A nanobody against an acidic surface of an anti-restriction nuclease

The surface of the anti-restriction nuclease covered by this nanobody was largely helical and rich in glutamate and aspartate, with a small hydrophobic patch of methionine and isoleucine alongside. All structures and binding effects described here were computed, and none was measured in an experiment.

Target sequence: MIIDSQSVVQYTIKIDILEELYKFLPNLYYSIVNELVEELHLENNDFLIGTYKDLSKAGYFYVIPAPGKSIDDVLKTIMIYVHDYEIEDYFE

Starting nanobody: QVQLQESGGGLVQAGGSLRLSCAASGNTDSIRSMGWYRQAPGKEREFVAAIDRKGLAVYADSVKGRFTISRDNAKNTVYLQMNSLKPEDTAVYYCASRRREYWGQGTQVTVSS

Modelled complex:
């Protein structure tokens, strides 16, 4: 989907636990992140989310809410999905 | 397998309140986040609220400030407290696991004006 960038607001967010996962388990990081982005798009139609290709940007995401959608609500939705992976368990 | 069973629906006057419950049984260790969805006659099923195991919650805009989702992990039960009900809230309410692989049978909520 192509979105007119002048009509939307783009945010950059960092998800600390995913940045940490990349440092220790980079293959798992890519697997989880690919699935996370796919699931979020499959199940939600009121924001876009993606990764940056820059290797220094592990754990960072661009987020584009639909017009009128609160960025706070989008972030809560994203974090619910992230929490379901229980990433902390991989560090114990 | 997981079984989900809703309860607490009924008929209520506009402005009233109801509390829905969703009890999970079976292999409940596999359940993470849970949500409520609703379907009014002639409409598509729509998202209402979701909550993860840590208690983080998100709501549809149409119910914010009126509905509160909560969970009791020890009882494997999720609740939806519905206040200030409107006729537009009339629907069958379903609880579901995230990824929507497990669904309850639904409970009818009818709000009369």

Residues were numbered sequentially along each chain, without an antibody scheme. Each candidate was built from and compared with the template, the best design so far, initially the starting nanobody.

The first candidate carried asparagine in place of Lys54 in the binding loop CDR2 and histidine in place of Arg99 in CDR3. The lysine had rested on target His83 and paired with Glu88, while the arginine had formed salt bridges to Glu35 and Glu39. It ranked far worse. No reliable complex emerged, possibly because two positive charges facing acidic residues were lost.

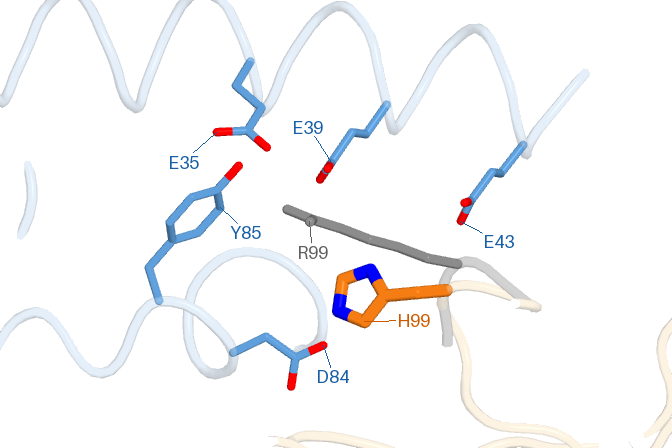
Histidine (orange) in place of Arg99 (gray), overlaid on the template's pose near target Glu35 and Glu39 (blue). Only one of the repeated predictions is pictured each time, with dashes for its possible hydrogen bonds; only those that persist from model to model count as bonds in the text.

Next came isoleucine in place of Arg32 in CDR1, alanine in place of Arg98 in CDR3 and phenylalanine in place of Arg99. On the target, Arg32 had paired with Glu86, Arg98 with Glu39 and Asp84, and Arg99 with Glu35 and Glu39. The calculation strongly disfavored the combination and left its placement uncertain, plausibly because nonpolar groups cannot satisfy carboxylates.

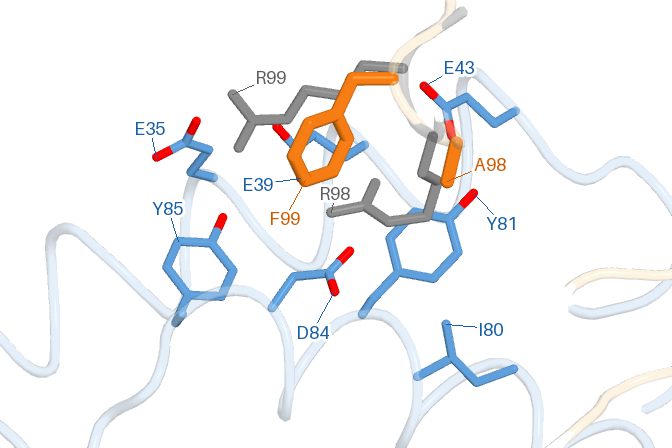
Phenylalanine and alanine in place of Arg99 and Arg98, overlaid near target Glu35, Glu39 and Asp84.

Glycine in place of Ser33 in CDR1 was combined with isoleucine in place of Leu56 in CDR2. The serine had hydrogen-bonded to target Asp84 through both backbone and side chain, and the leucine had lain against Lys76, Met79 and Ile80. The pair was predicted to be very damaging, leaving no dependable structure in which to separate their effects.

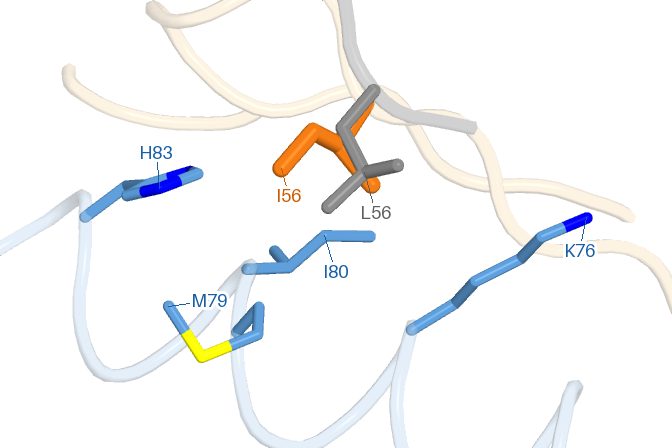
Isoleucine in place of Leu56, overlaid near target Lys76, Met79 and Ile80.

Glycine in place of Ser33, the partner of target Asp84, was then tried alone. It ranked much worse and could not be placed reliably. The missing hydroxyl or a more flexible loop may have been responsible. Because this swap sufficed for a large loss, the effect of isoleucine at position 56 remained unknown.

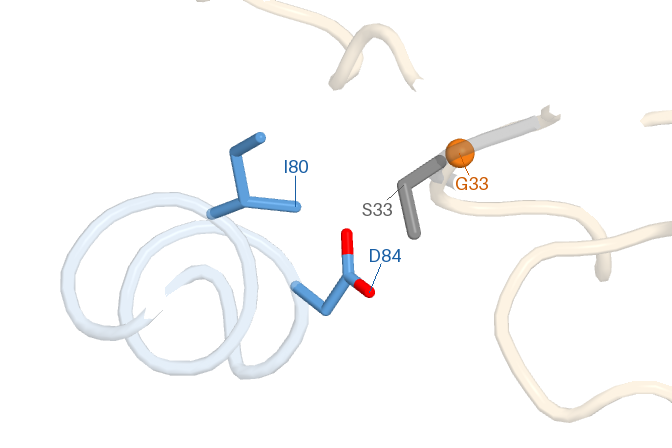
Glycine in place of Ser33, overlaid near target Ile80 and Asp84.

Another candidate had threonine in place of Leu56 and histidine in place of Val58, two CDR2 residues that had both leaned on target Lys76 and Ile80. A large drop in affinity was predicted. Its contacts were unresolved, but more polar side chains probably suited the hydrophobic patch poorly.

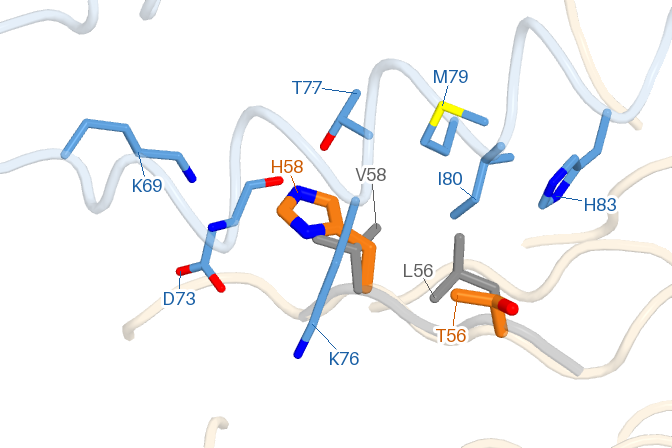
Histidine and threonine in place of Val58 and Leu56, overlaid near target Lys76, Met79 and Ile80.

Lysine in place of Ser33 and valine in place of Arg98 changed two partners of target Asp84. The result was heavily disfavored, with no settled binding geometry. Net charge was preserved, suggesting that the position and fit of side chains mattered too.

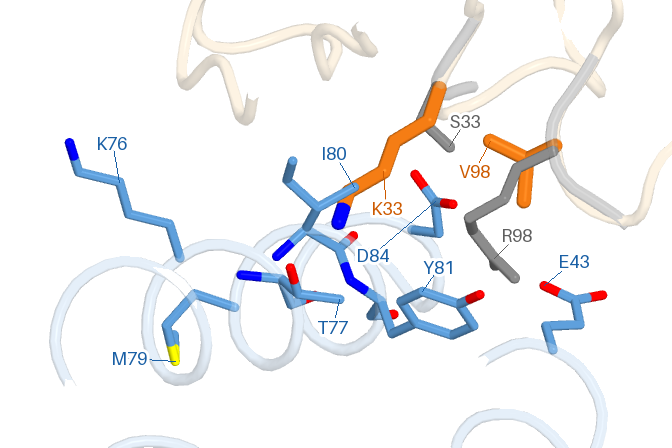
Valine and lysine in place of Arg98 and Ser33, overlaid near target Ile80 and Asp84.

Phenylalanine in place of both Ser33 and Arg98, the same Asp84 partners, accompanied leucine in place of Asp52. That CDR2 aspartate had touched target Ile80 and hydrogen-bonded to His83. This candidate ranked far below the template and gave no trustworthy complex, perhaps because hydrophobic bulk disrupted a hydrogen-bond network.

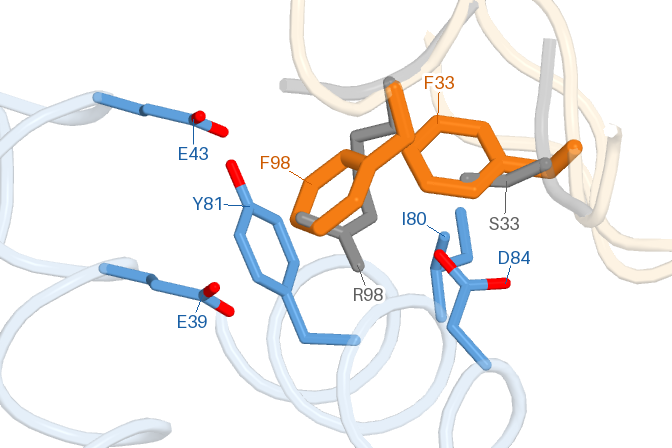
Phenylalanine in place of Arg98 and Ser33, overlaid near target Glu39, Tyr81 and Asp84.

Glutamine in place of Leu56 altered only the side chain lying across target Lys76, Met79 and Ile80. It was expected to reduce affinity sharply. Although no new contacts could be assigned, a polar amide was presumably a poor cover for these hydrocarbon surfaces.

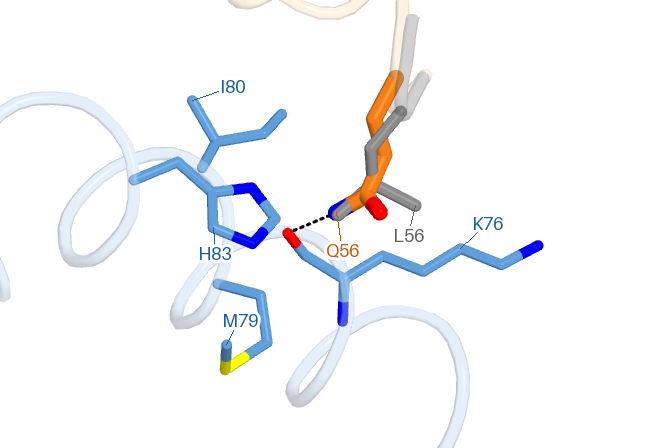
Glutamine in place of Leu56, beside target Lys76, Met79 and Ile80.

Histidine in place of Arg32 and glycine in place of Arg99 involved the partners of target Glu86 and of Glu35 and Glu39, respectively. The calculation strongly disfavored them and found no convincing orientation. Lost charge was a likely cause, since histidine is mostly neutral and glycine has no side chain.

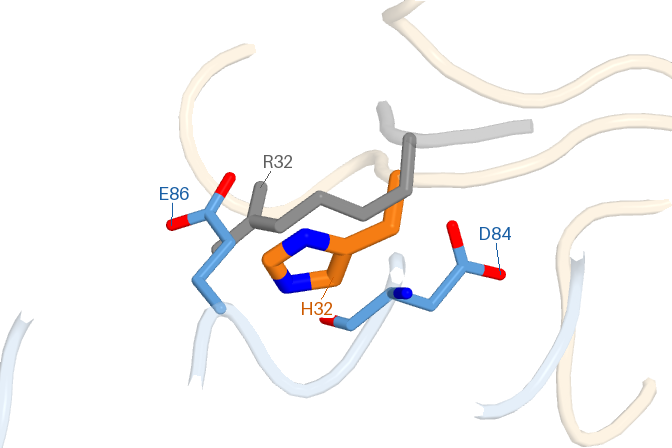
Histidine in place of Arg32, beside target Asp84 and Glu86.

A further candidate carried phenylalanine in place of Ser33, serine in place of Arg53 in CDR2 and threonine in place of Lys54. The originals had engaged target Asp84, Glu86 and Glu88, respectively. It ranked far worse and its interface was undefined. Crowding at position 33, lost salt bridges or both could have contributed.

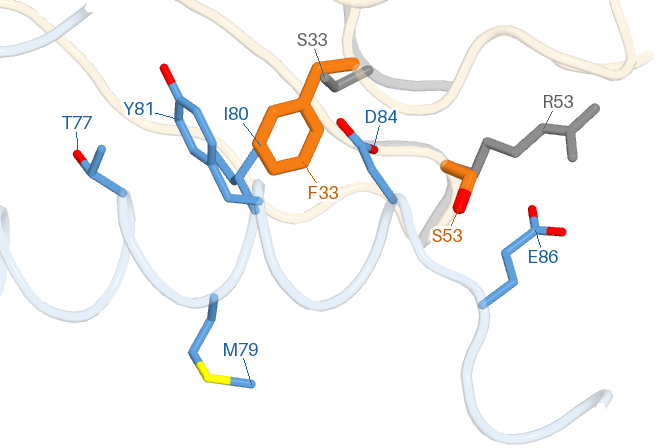
Phenylalanine and serine in place of Ser33 and Arg53, overlaid near target Asp84 and Glu86.

Lysine in place of Arg32, threonine in place of Ala57 in CDR2 and asparagine in place of Arg98 came next. Arg32 had paired with target Glu86 and Arg98 with Glu39 and Asp84, while Ala57 had only grazed Lys76 and Ile80. This candidate ranked better and became the template. Lys32 lay against target Asp84 and Glu86 and hydrogen-bonded to the Asp84 backbone, whereas Thr57 and Asn98 made only glancing contact. Binder Arg99 gave up its bridge to Glu35 and its packing on Glu39, but stayed paired with Glu39, added a bridge to Asp84 and settled against Tyr81. Binder Arg100 gained a bridge to Glu43. A shorter residue at position 98 may have let its neighbors rearrange, although no swap was isolated.

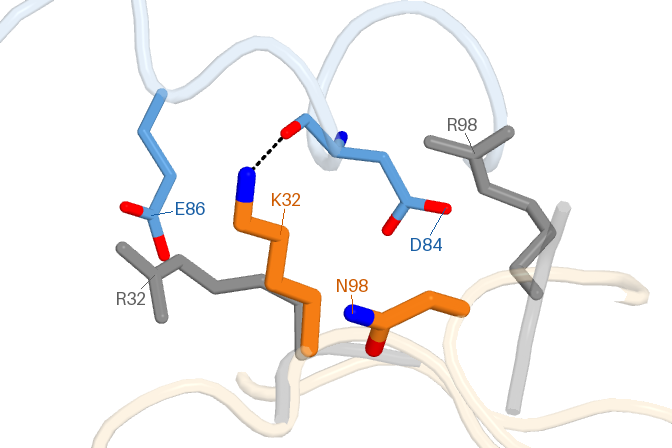
Asparagine and lysine in place of Arg98 and Arg32 near target Asp84 and Glu86, with the old binder overlaid on the new pose.

This template then received leucine in place of both Ser33 and Lys54, and lysine in place of Arg99. On the target, Ser33 had contacted Asp84; Lys54, His83 and Glu88; and Arg99, Glu39, Tyr81 and Asp84. The set was predicted to be severely damaging and yielded no reliable structure. The leucines removed polar contacts, so the loss could not be pinned on lysine at position 99.

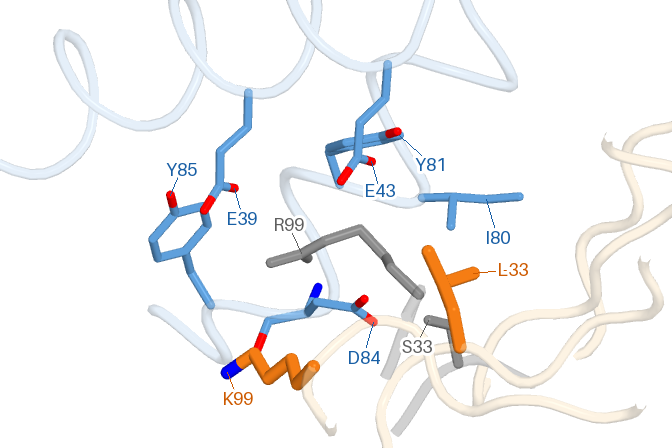
Lysine and leucine in place of Arg99 and Ser33, overlaid near target Glu39, Tyr81 and Asp84.

Methionine in place of Arg99 changed just the residue that linked target Glu39 and Asp84 while resting on Tyr81. It ranked much worse, with no clear binding mode. Methionine is also long and flexible, so the missing charged guanidinium group was the probable cause.

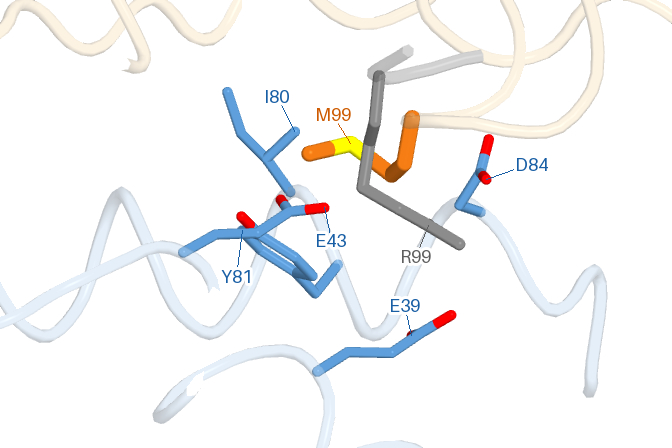
Methionine in place of Arg99, beside target Glu39, Tyr81 and Asp84.

Serine in place of Thr57 removed a methyl group from a residue that had merely brushed target Lys76. The calculation favored the swap, which was carried forward. Ser57 lightly touched Lys76 and Ile80, binder Val58 gained contact with target Asp73, and Lys32 traded its hydrogen bond to the Asp84 backbone for a salt bridge with Glu86. The loops may have settled differently, as the serine's own contacts did not explain the gain.

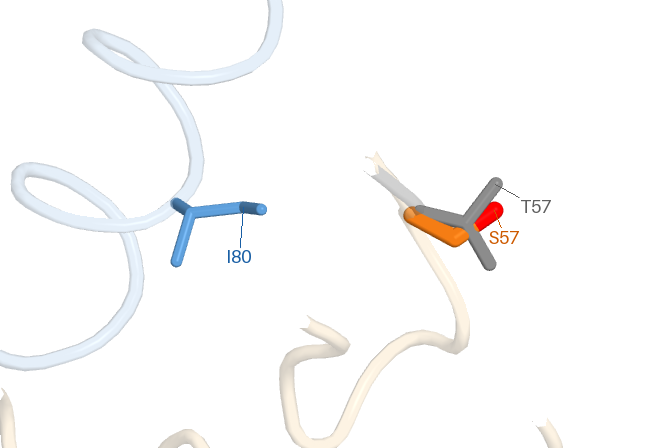
Serine in place of Thr57, beside target Ile80.

Threonine in place of Asp52 altered the residue that met target Ile80 and hydrogen-bonded to His83. Predicted affinity fell steeply, and the complex became uncertain. A hydroxyl on a branched side chain apparently could not stand in for the carboxylate.

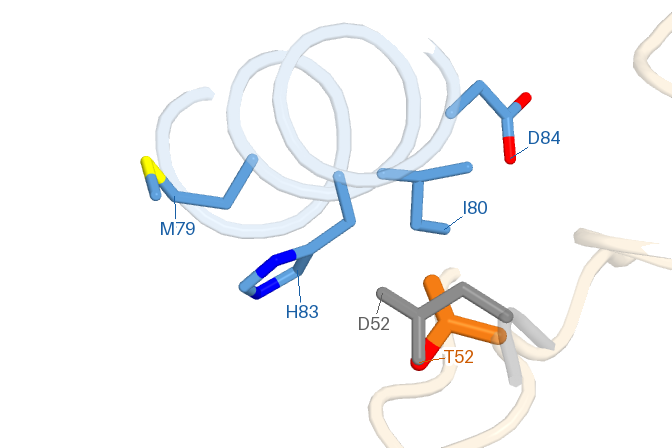
Threonine in place of Asp52, beside target Ile80 and His83.

Glutamate in place of Arg99 reversed the charge that had bridged target Glu39 and Asp84. This candidate was strongly disfavored and lacked a credible placement, consistent with lost salt bridges and added repulsion.

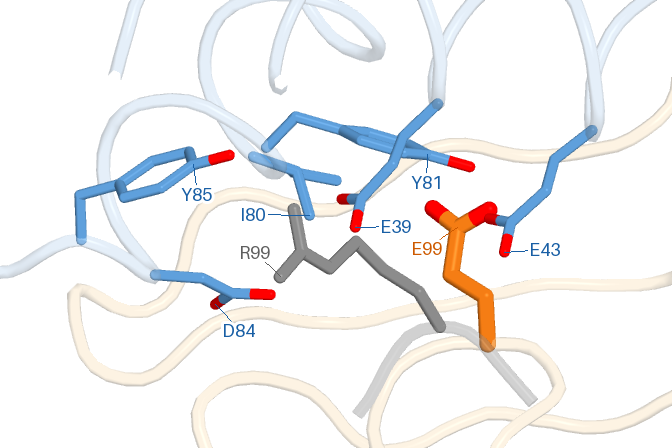
Glutamate in place of Arg99, overlaid near target Glu39, Glu43 and Asp84.

Valine in place of Ile31 in CDR1 was paired with lysine in place of Glu101 in CDR3. Neither original had touched the target consistently. The pair was predicted to be advantageous and was kept. The new residues made no lasting contact either, so direct interactions offered no explanation, though a more positive CDR3 might have suited the acidic surface at a distance.

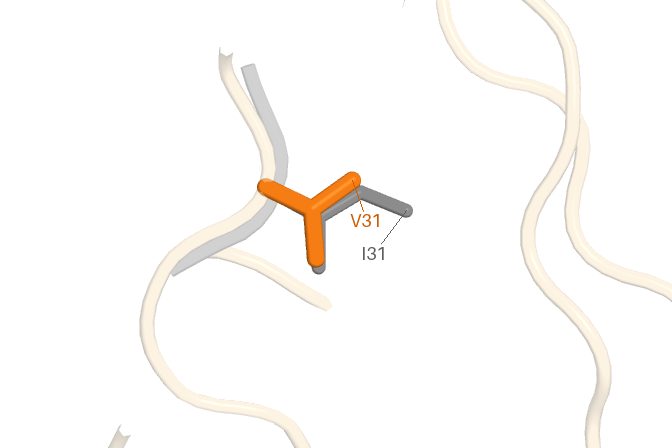
Valine in place of Ile31, with no target residue near enough to be drawn.

That candidate was the best overall and ranked far better than the starting nanobody, with a confidently predicted interface. It differed from the start by Val31, Lys32, Ser57, Asn98 and Lys101.

Final nanobody: QVQLQESGGGLVQAGGSLRLSCAASGNTDSVKSMGWYRQAPGKEREFVAAIDRKGLSVYADSVKGRFTISRDNAKNTVYLQMNSLKPEDTAVYYCASNRRKYWGQGTQVTVSS

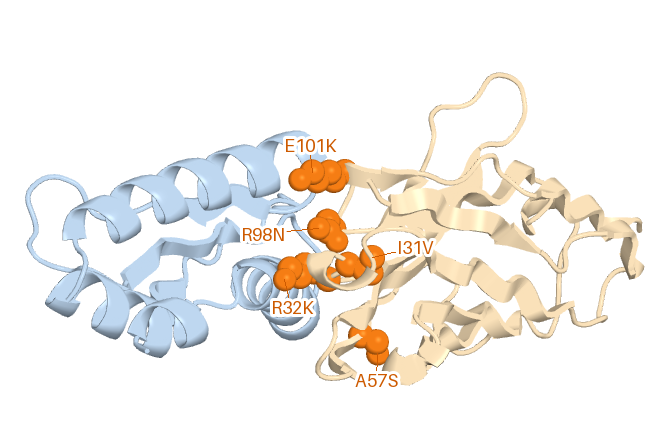
The final complex, with the target pale blue, the nanobody pale orange and side chains that differ from the start as orange spheres.

Overall, the predictions favored a binder that met the target's acids with well-placed positive charges: Arg99 between target Glu39 and Asp84, Lys32 and Arg53 at Glu86, Lys54 at Glu88, Arg100 near Glu43 and framework Lys64 at Asp73. They also favored the small hydroxyl side chain of Ser33 at target Asp84, the carboxylate of Asp52 at His83, and aliphatic Leu56 and Val58 over the patch around Ile80. Single swaps supported the choices at binder positions 33, 52, 56 and 99, whereas the others rested on combined swaps or modelled contacts. Room for improvement lay mostly beside these anchors, with serine at 57 and, in combination with other swaps, asparagine at 98 and lysine at 101. The calculation argued against removing or reversing the charge at 99, replacing Ser33 or Asp52, and putting a polar side chain at 56.